User: A tyrosine on a loop marks the site I'm looking at on adenylate kinase from Enterococcus.

Target: MRRNTKKAKFFIALVKKYQMSPFYSFEILKEIYLYKVTDREISGLLNALKNDELLETNQKRITRSGRVQYIWKLTEKGMIEYHRLMEL

Starting minibinder: SIDSLSLSSPTDRRILGTILDIIAAQPRRVRRRMKRAFRAFIRRKRRAAGGDADAQSNLNALEDQLDDID

Co-folded model of the target and the binder:
């Protein structure tokens, strides 16, 4: 992954916050960005990282409102890429 | 009024997120009443947003946060 891009900064922030723990997209919006970005922008970045195999979403839950919530998690490849980015 | 808050405003979205944090901190009886009121607000905003995909997506995130409150 190219350094100093929006995608790389997003990925680094995710790994610093969650590491190998699972998370939902709404938590990123709330806890990392304080609603300064849109949910669609976050969903786009998550899908890009999934396509790079740096994140996975193998599980989902159905909320009380009937919405599908994907459970996101860092992959082993993602952790290796994080260490590569942090080495300069 | 809460109905005046815009889903296109980052400041207003943050206010809505703060309201959800306040709801989560309430005793169960008050929390359930406030959650019902917030769902009604979400329904009103969904109707107003119509085909605005960004607004609907932001409402989805708020509703997911609401549903995460026990």
């Amino acid at each position: 992954m190219r350094r100093n891009t929006k995608k790389a900064k997003f990925f680094i922030a995710l790994v610093k916050k969650y590491q190998m723990s699972p998370f939902y997209s709404f938590e990123i919006l709330k806890e990392i960005y304080l609603y300064k970005v849109t949910d669609r922008e976050i969903s786009g970045l998550l899908n890009a990282l999934k396509n790079d195999e740096l994140l996975e979403t193998n599980q989902k839950r159905i909320t009380r409102s009937g919405r599908v919530q994907y459970i996101w998690k860092l992959t082993e490849k993602g952790m290796i890429e994080y260490h590569r980015l942090m080495e300069l | 009024s809460i109905d005046s808050l815009s889903l296109s405003s980052p400041t207003d979205r943050r206010i809505l997120g703060t309201i959800l944090d306040i709801i989560a901190a309430q005793p169960r009886r008050v929390r359930r009443r406030m959650k019902r009121a917030f769902r009604a607000f979400i329904r009103r905003k969904r109707r107003a947003a119509g085909g605005d995909a960004d607004a609907q997506s932001n409402l989805n995130a708020l509703e997911d946060q609401l549903d995460d409150i026990d």

How do they meet?

Model: Every structure and outcome here is a computed prediction, with nothing measured. That tyrosine, target Tyr35, meets binder Arg13 on helix 1 and Gln65 on helix 3. Helix 3 also reaches target Phe26, Asp39, Arg40 and Arg67, while helix 2 lies near target Arg64. Each round mutates the working design, the best binder so far.

User: Does alanine 61 to glutamate bind better or worse?

Model: Far worse, by prediction. Binder Ala61, on helix 3, rests against target Asp39, and the variant has no reliable pose. A larger, negative side chain probably crowds and repels that aspartate.

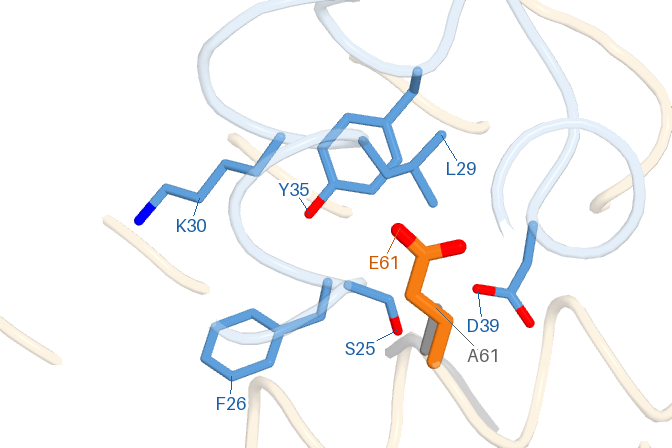
Alanine 61 to glutamate, overlaid on the earlier pose, with the old side chain gray, the new orange, and target residues including Phe26 and Asp39 blue. Here and below, any dashes link polar atoms that lie close in one sampled model; the discussion ignores those that don't recur across predictions.

User: What consequence does proline 10 to arginine have?

Model: Predicted binding becomes weaker. Binder Pro10, on helix 1, only grazes target Tyr35 and Lys36, yet with arginine the binder's placement becomes uncertain. Repulsion from the lysine could contribute.

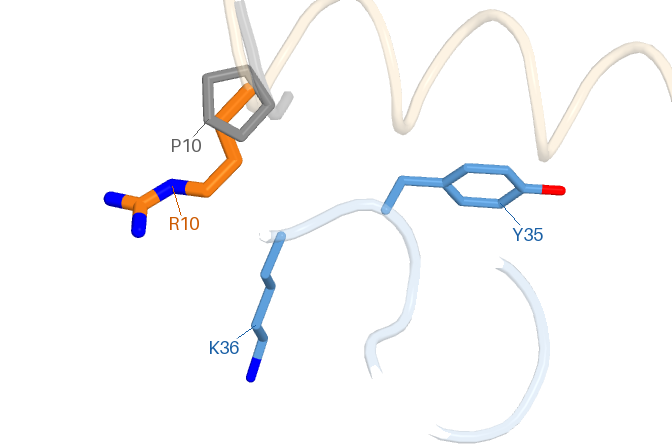
Proline 10 to arginine, beside target Tyr35 and Lys36.

User: What happens with aspartate 64 to glutamate?

Model: Predicted binding goes down sharply. Binder Asp64, on helix 3, touches target Phe26 and Gln69 and forms a salt bridge with Arg67. Glutamate keeps the charge but yields no dependable pose, suggesting that length matters.

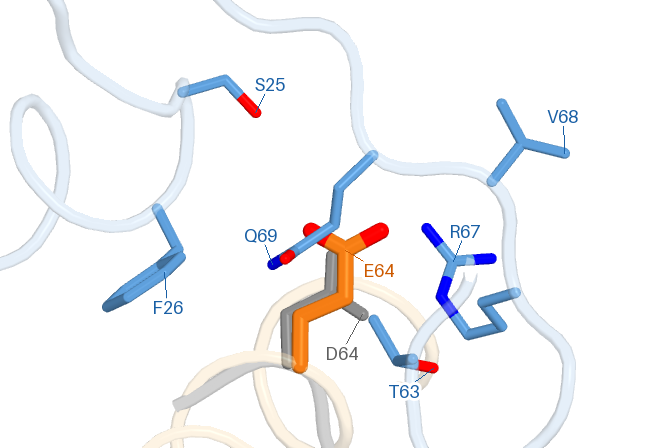
Aspartate 64 to glutamate, overlaid near target Phe26, Arg67 and Gln69.

User: Is aspartate 54 to phenylalanine worth ordering?

Model: It is expected to bind worse. Binder Asp54, on helix 3, pairs with target Arg40. Phenylalanine cannot make that salt bridge, which may explain why no clear pose emerges.

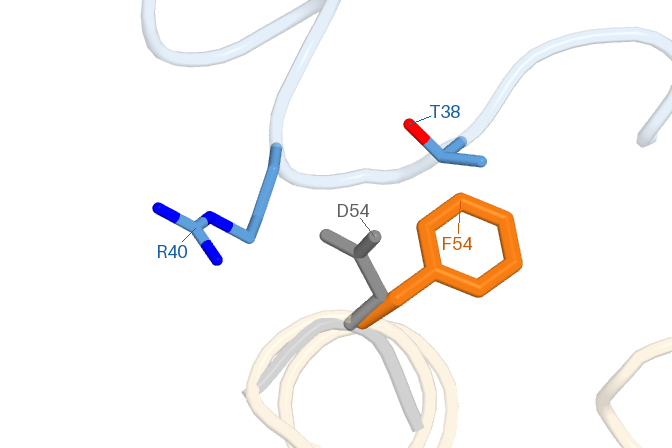
Aspartate 54 to phenylalanine, overlaid near target Thr38 and Arg40.

User: What effect does arginine 32 to lysine have?

Model: Modelled binding is about unchanged. Binder Arg32, on helix 2, sits near the similarly charged target Arg64, while lysine makes no lasting contact. That repulsion apparently costs little. The starting sequence remains the working design.

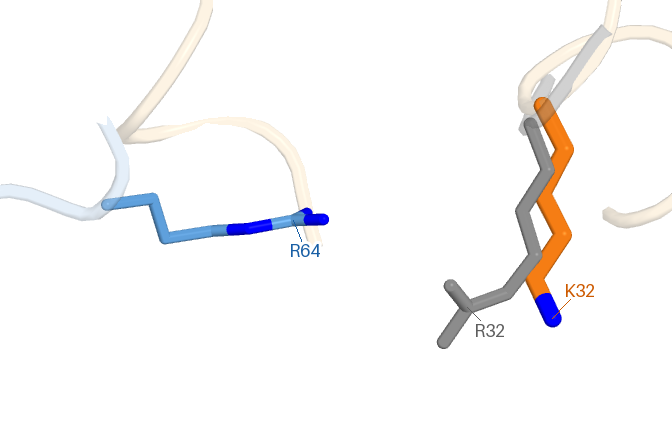
Arginine 32 to lysine, with target Arg64.

User: What happens with arginine 14 to glutamine, alanine 53 to arginine and aspartate 68 to serine?

Model: Predicted binding goes up greatly, and all three enter the working design. On helix 1, binder Arg14 brushes target Leu34 and Tyr35, whereas glutamine settles against Lys36. On helix 3, binder Ala53 hardly reaches target Arg40, and arginine puts a like charge beside it. Binder Ser68 keeps aspartate's contact with target Phe26 but loses the salt bridge to Arg61.

Elsewhere, binder Asn60 gains a backbone hydrogen bond to target Arg67, and binder Arg39 trades its bond to target Ser65 for contact with Arg64. No single mutation can take the credit.

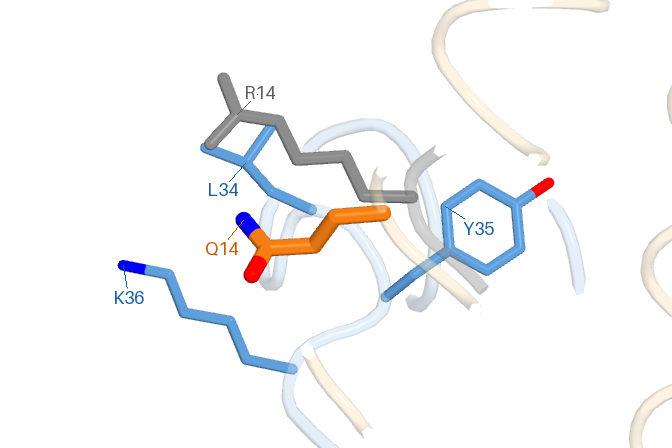
Arginine 14 to glutamine, beside target Leu34, Tyr35 and Lys36.

User: Is binding better or worse with arginine 13 to lysine, leucine 62 to isoleucine and aspartate 67 to leucine?

Model: Far worse in the prediction, with no settled pose. Binder Arg13 donates hydrogen bonds to the backbone of target Tyr35 and Val37, which lysine may not span. On helix 3, binder Leu62 touches target Tyr35, and binder Asp67 skims target Arg64. Any of the mutations could be responsible.

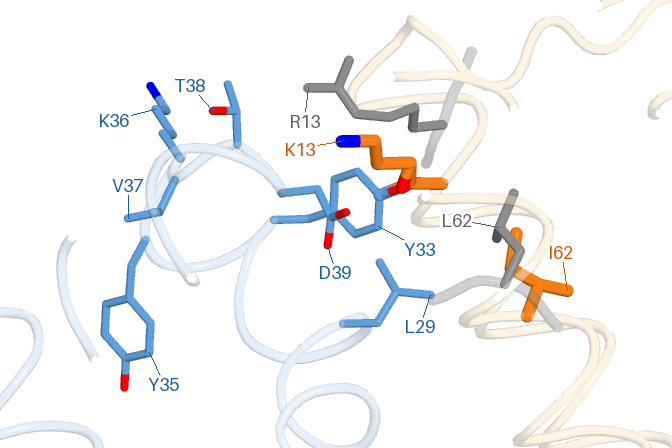
Arginine 13 to lysine and leucine 62 to isoleucine, around target Tyr35 and Val37.

User: What follows from proline 10 to valine, aspartate 21 to asparagine and alanine 61 to valine?

Model: Computed binding becomes much weaker. Binder Val10 keeps the contact proline now has with target Lys36, but binder Asn21, on helix 1, loses the salt bridge to target Lys30. Binder Val61 reaches beyond target Asp39 to Phe26 and Leu29, while binder Arg13 lets go of target Val37. Lost charge pairing and crowding are both plausible causes.

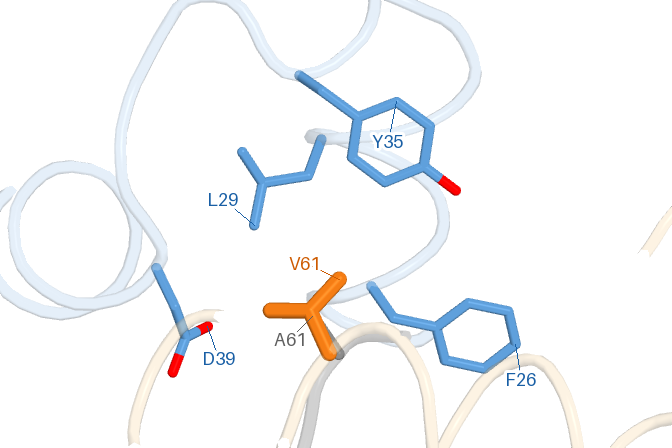
Alanine 61 to valine, among target Phe26, Leu29, Tyr35 and Asp39.

User: What happens with arginine 53 to glutamate?

Model: Predicted binding falls steeply. Binder Glu53 replaces a like-charge pairing with a salt bridge to target Arg40, so the local chemistry doesn't explain the result. Binder Asn60 does lose its backbone hydrogen bond to target Arg67, perhaps reflecting a shift of helix 3.

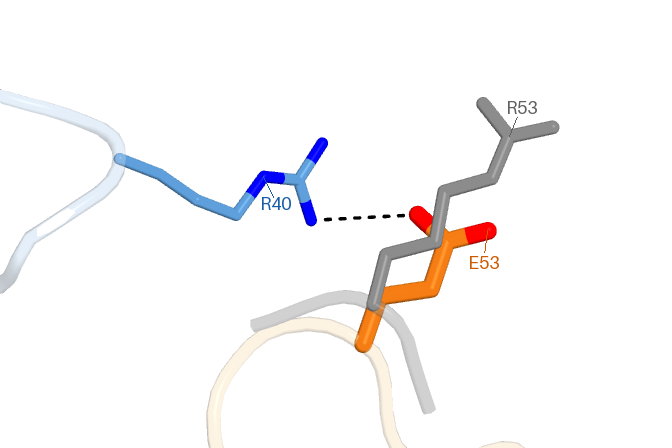
Arginine 53 to glutamate, beside target Arg40.

User: Would serine 68 to phenylalanine bind better or worse?

Model: Far worse, as modelled. Binder Ser68 touches target Phe26, and phenylalanine adds Tyr24. Binder Glu63 and Asp67 also gain contacts around target Ser65. These gains leave the drop unexplained.

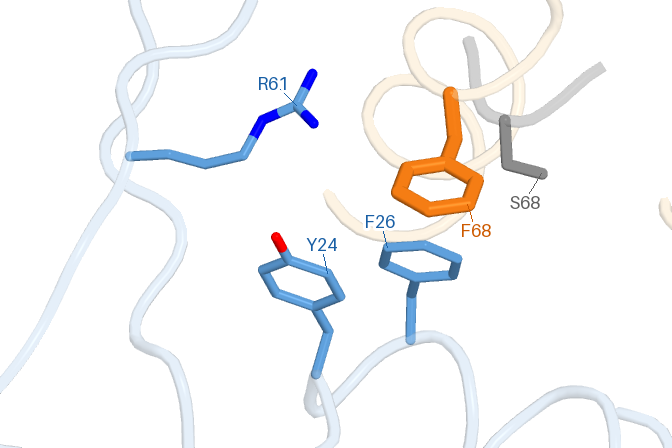
Serine 68 to phenylalanine, near target Tyr24, Phe26 and Arg61.

User: What consequence does proline 10 to serine have?

Model: Binding is predicted to become much weaker. Both residues lie against target Lys36, and binder Arg13 gains contact with target Tyr35, so the contacts offer no reason. Proline's rigidity may help shape this part of helix 1.

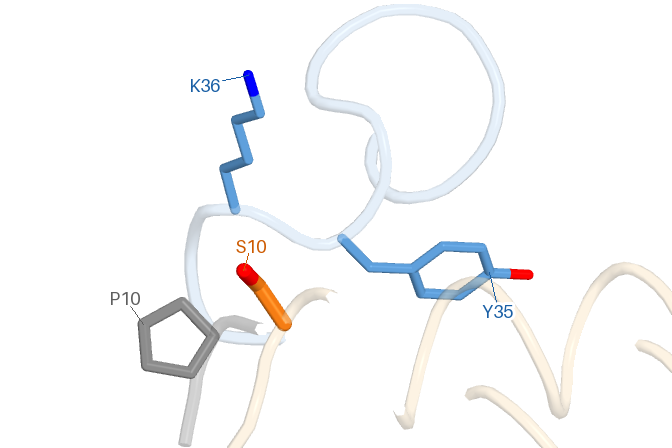
Proline 10 to serine, beside target Tyr35 and Lys36.

User: What happens with glutamine 14 to asparagine, arginine 39 to methionine and aspartate 54 to glutamine?

Model: Expected binding goes far down, and the pose becomes uncertain. In the working design, binder Gln14 meets target Lys36, binder Arg39 on helix 2 meets target Arg64, and binder Asp54 pairs with target Arg40. Harm from losing that acid would fit the phenylalanine round at position 54, but the effects cannot be separated.

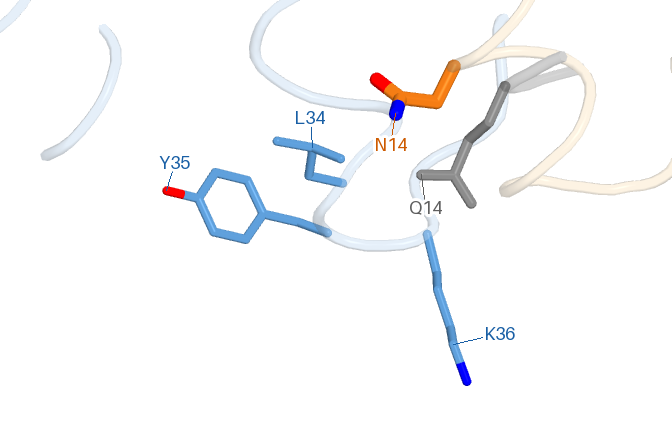
Glutamine 14 to asparagine, beside target Leu34, Tyr35 and Lys36.

User: Is leucine 62 to phenylalanine worth ordering?

Model: It is predicted to bind better, and it joins the working design. Both side chains lean on target Tyr35, and binder Arg13 now lies against that tyrosine too. An aromatic ring probably fits the tyrosine's surface more fully than leucine does.

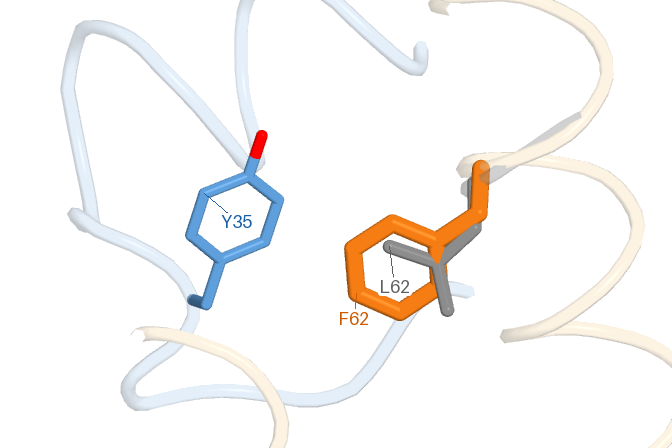
Leucine 62 to phenylalanine, beside target Tyr35.

User: What effect does aspartate 64 to methionine have?

Model: Modelled binding becomes much weaker. Binder Met64 still touches target Gln69, with a backbone hydrogen bond, but loses aspartate's contact with Phe26 and salt bridge to Arg67. Binder Asn60 also loses its bond to that arginine. A short acid seems to hold this patch together.

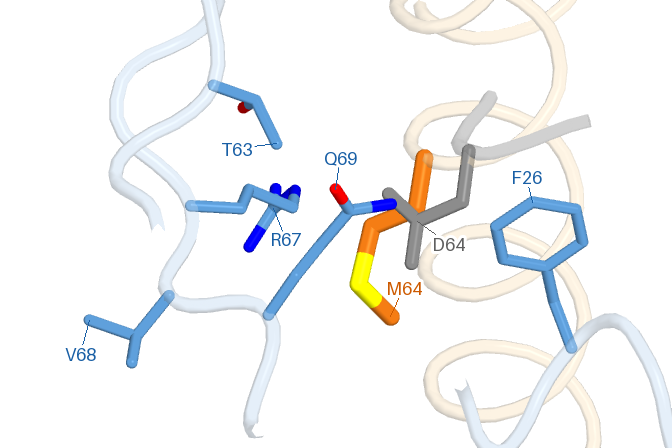
Aspartate 64 to methionine, near target Phe26, Arg67 and Gln69.

User: What happens with asparagine 60 to tyrosine, alanine 61 to serine and aspartate 64 to glutamine?

Model: Predicted binding drops heavily, leaving no trustworthy pose. Binder Asn60 and Asp64 normally hold target Arg67, with binder Ala61 against target Asp39. Added bulk or lost charge could each disturb this stretch of helix 3.

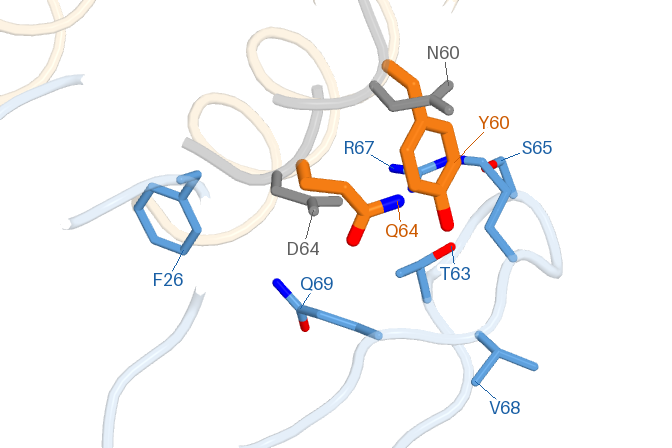
Aspartate 64 to glutamine and asparagine 60 to tyrosine, overlaid near target Arg67 and Gln69.

User: Is binding better or worse with serine 57 to valine, asparagine 58 to aspartate and glutamate 63 to arginine?

Model: Far worse, by prediction, with no clear placement. On helix 3, binder Ser57 and Asn58 hydrogen-bond to target Asp39, while binder Glu63 engages target Ser65 and Arg67. The mutations remove a hydroxyl and bring like charges to both patches, any of which might hurt.

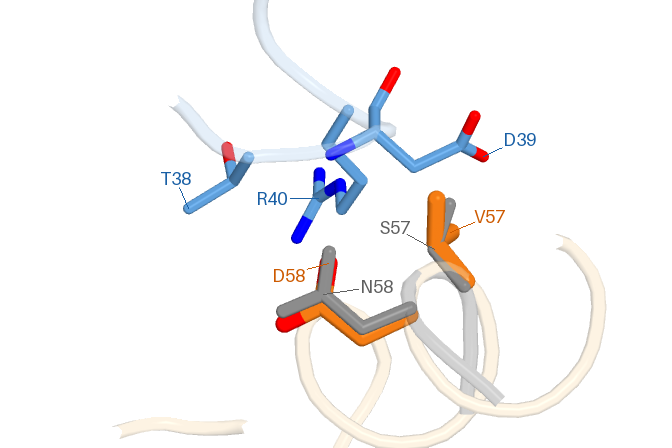
Serine 57 to valine and asparagine 58 to aspartate, overlaid near target Asp39 and Arg40.

User: What follows from proline 10 to aspartate, arginine 13 to isoleucine and aspartate 21 to threonine?

Model: Computed binding becomes much weaker, and no reliable pose remains. Isoleucine cannot reproduce binder Arg13's bonds to the target loop, nor threonine the salt bridge to target Lys30. Binder Pro10 only brushes that loop, but earlier rounds suggest its loss could matter too.

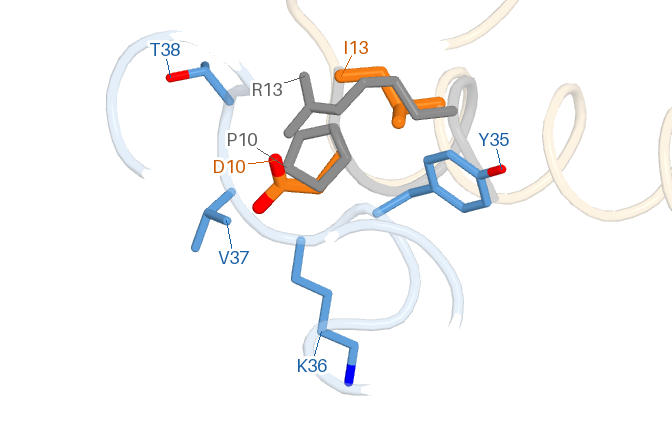
Arginine 13 to isoleucine and proline 10 to aspartate, beside target Tyr35, Lys36 and Val37.

User: What happens with phenylalanine 62 to tyrosine?

Model: Predicted binding goes down sharply. The ring still meets target Tyr35, but binder Arg13 switches a backbone bond from target Val37 to Lys36, and binder Gln14 loses its hold on target Leu34 and Tyr35. The added hydroxyl may unsettle the fit around this loop.

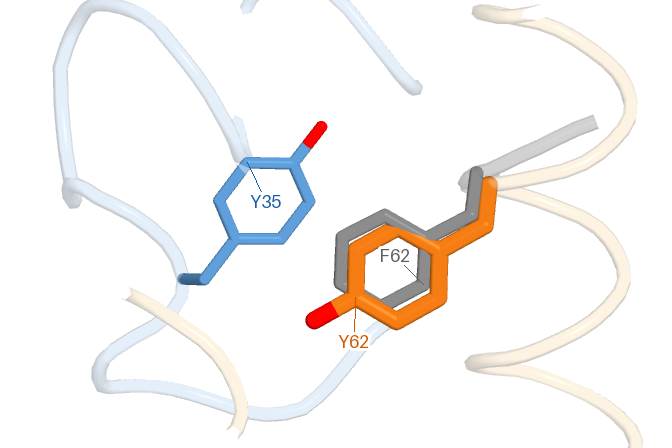
Phenylalanine 62 to tyrosine, beside target Tyr35.

User: Which design comes out best?

Model: The one carrying arginine 14 to glutamine, alanine 53 to arginine, leucine 62 to phenylalanine and aspartate 68 to serine. It is predicted to bind far better than the start, with a confidently modelled interface.

Final design: SIDSLSLSSPTDRQILGTILDIIAAQPRRVRRRMKRAFRAFIRRKRRAAGGDRDAQSNLNAFEDQLDSID

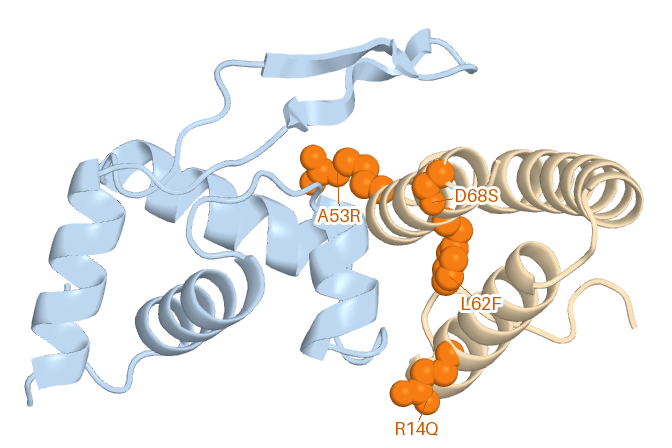
The final complex, with the target pale blue, the binder pale orange and the mutated side chains as orange spheres.

User: What does this target want from a binder?

Model: The predictions favor surrounding the target's Tyr35 loop with binder Phe62, a ring without a hydroxyl, and with binder Arg13 and Gln14, which bond to the loop's backbone. They favor acids at binder positions 21, 54 and 64, facing target Lys30, Arg40 and Arg67, with the clearest case for aspartate at 64. Binder Ser57, Asn58, Asn60, Glu63 and Gln65 supply further polar contacts, though none is tested alone.

They also favor keeping binder Pro10 and small side chains at 61 and 68, and avoiding glutamate at 53, 61 and 64. Extra contacts alone are a poor guide, since a new salt bridge at 53 and a larger surface at 68 both come with much weaker predicted binding.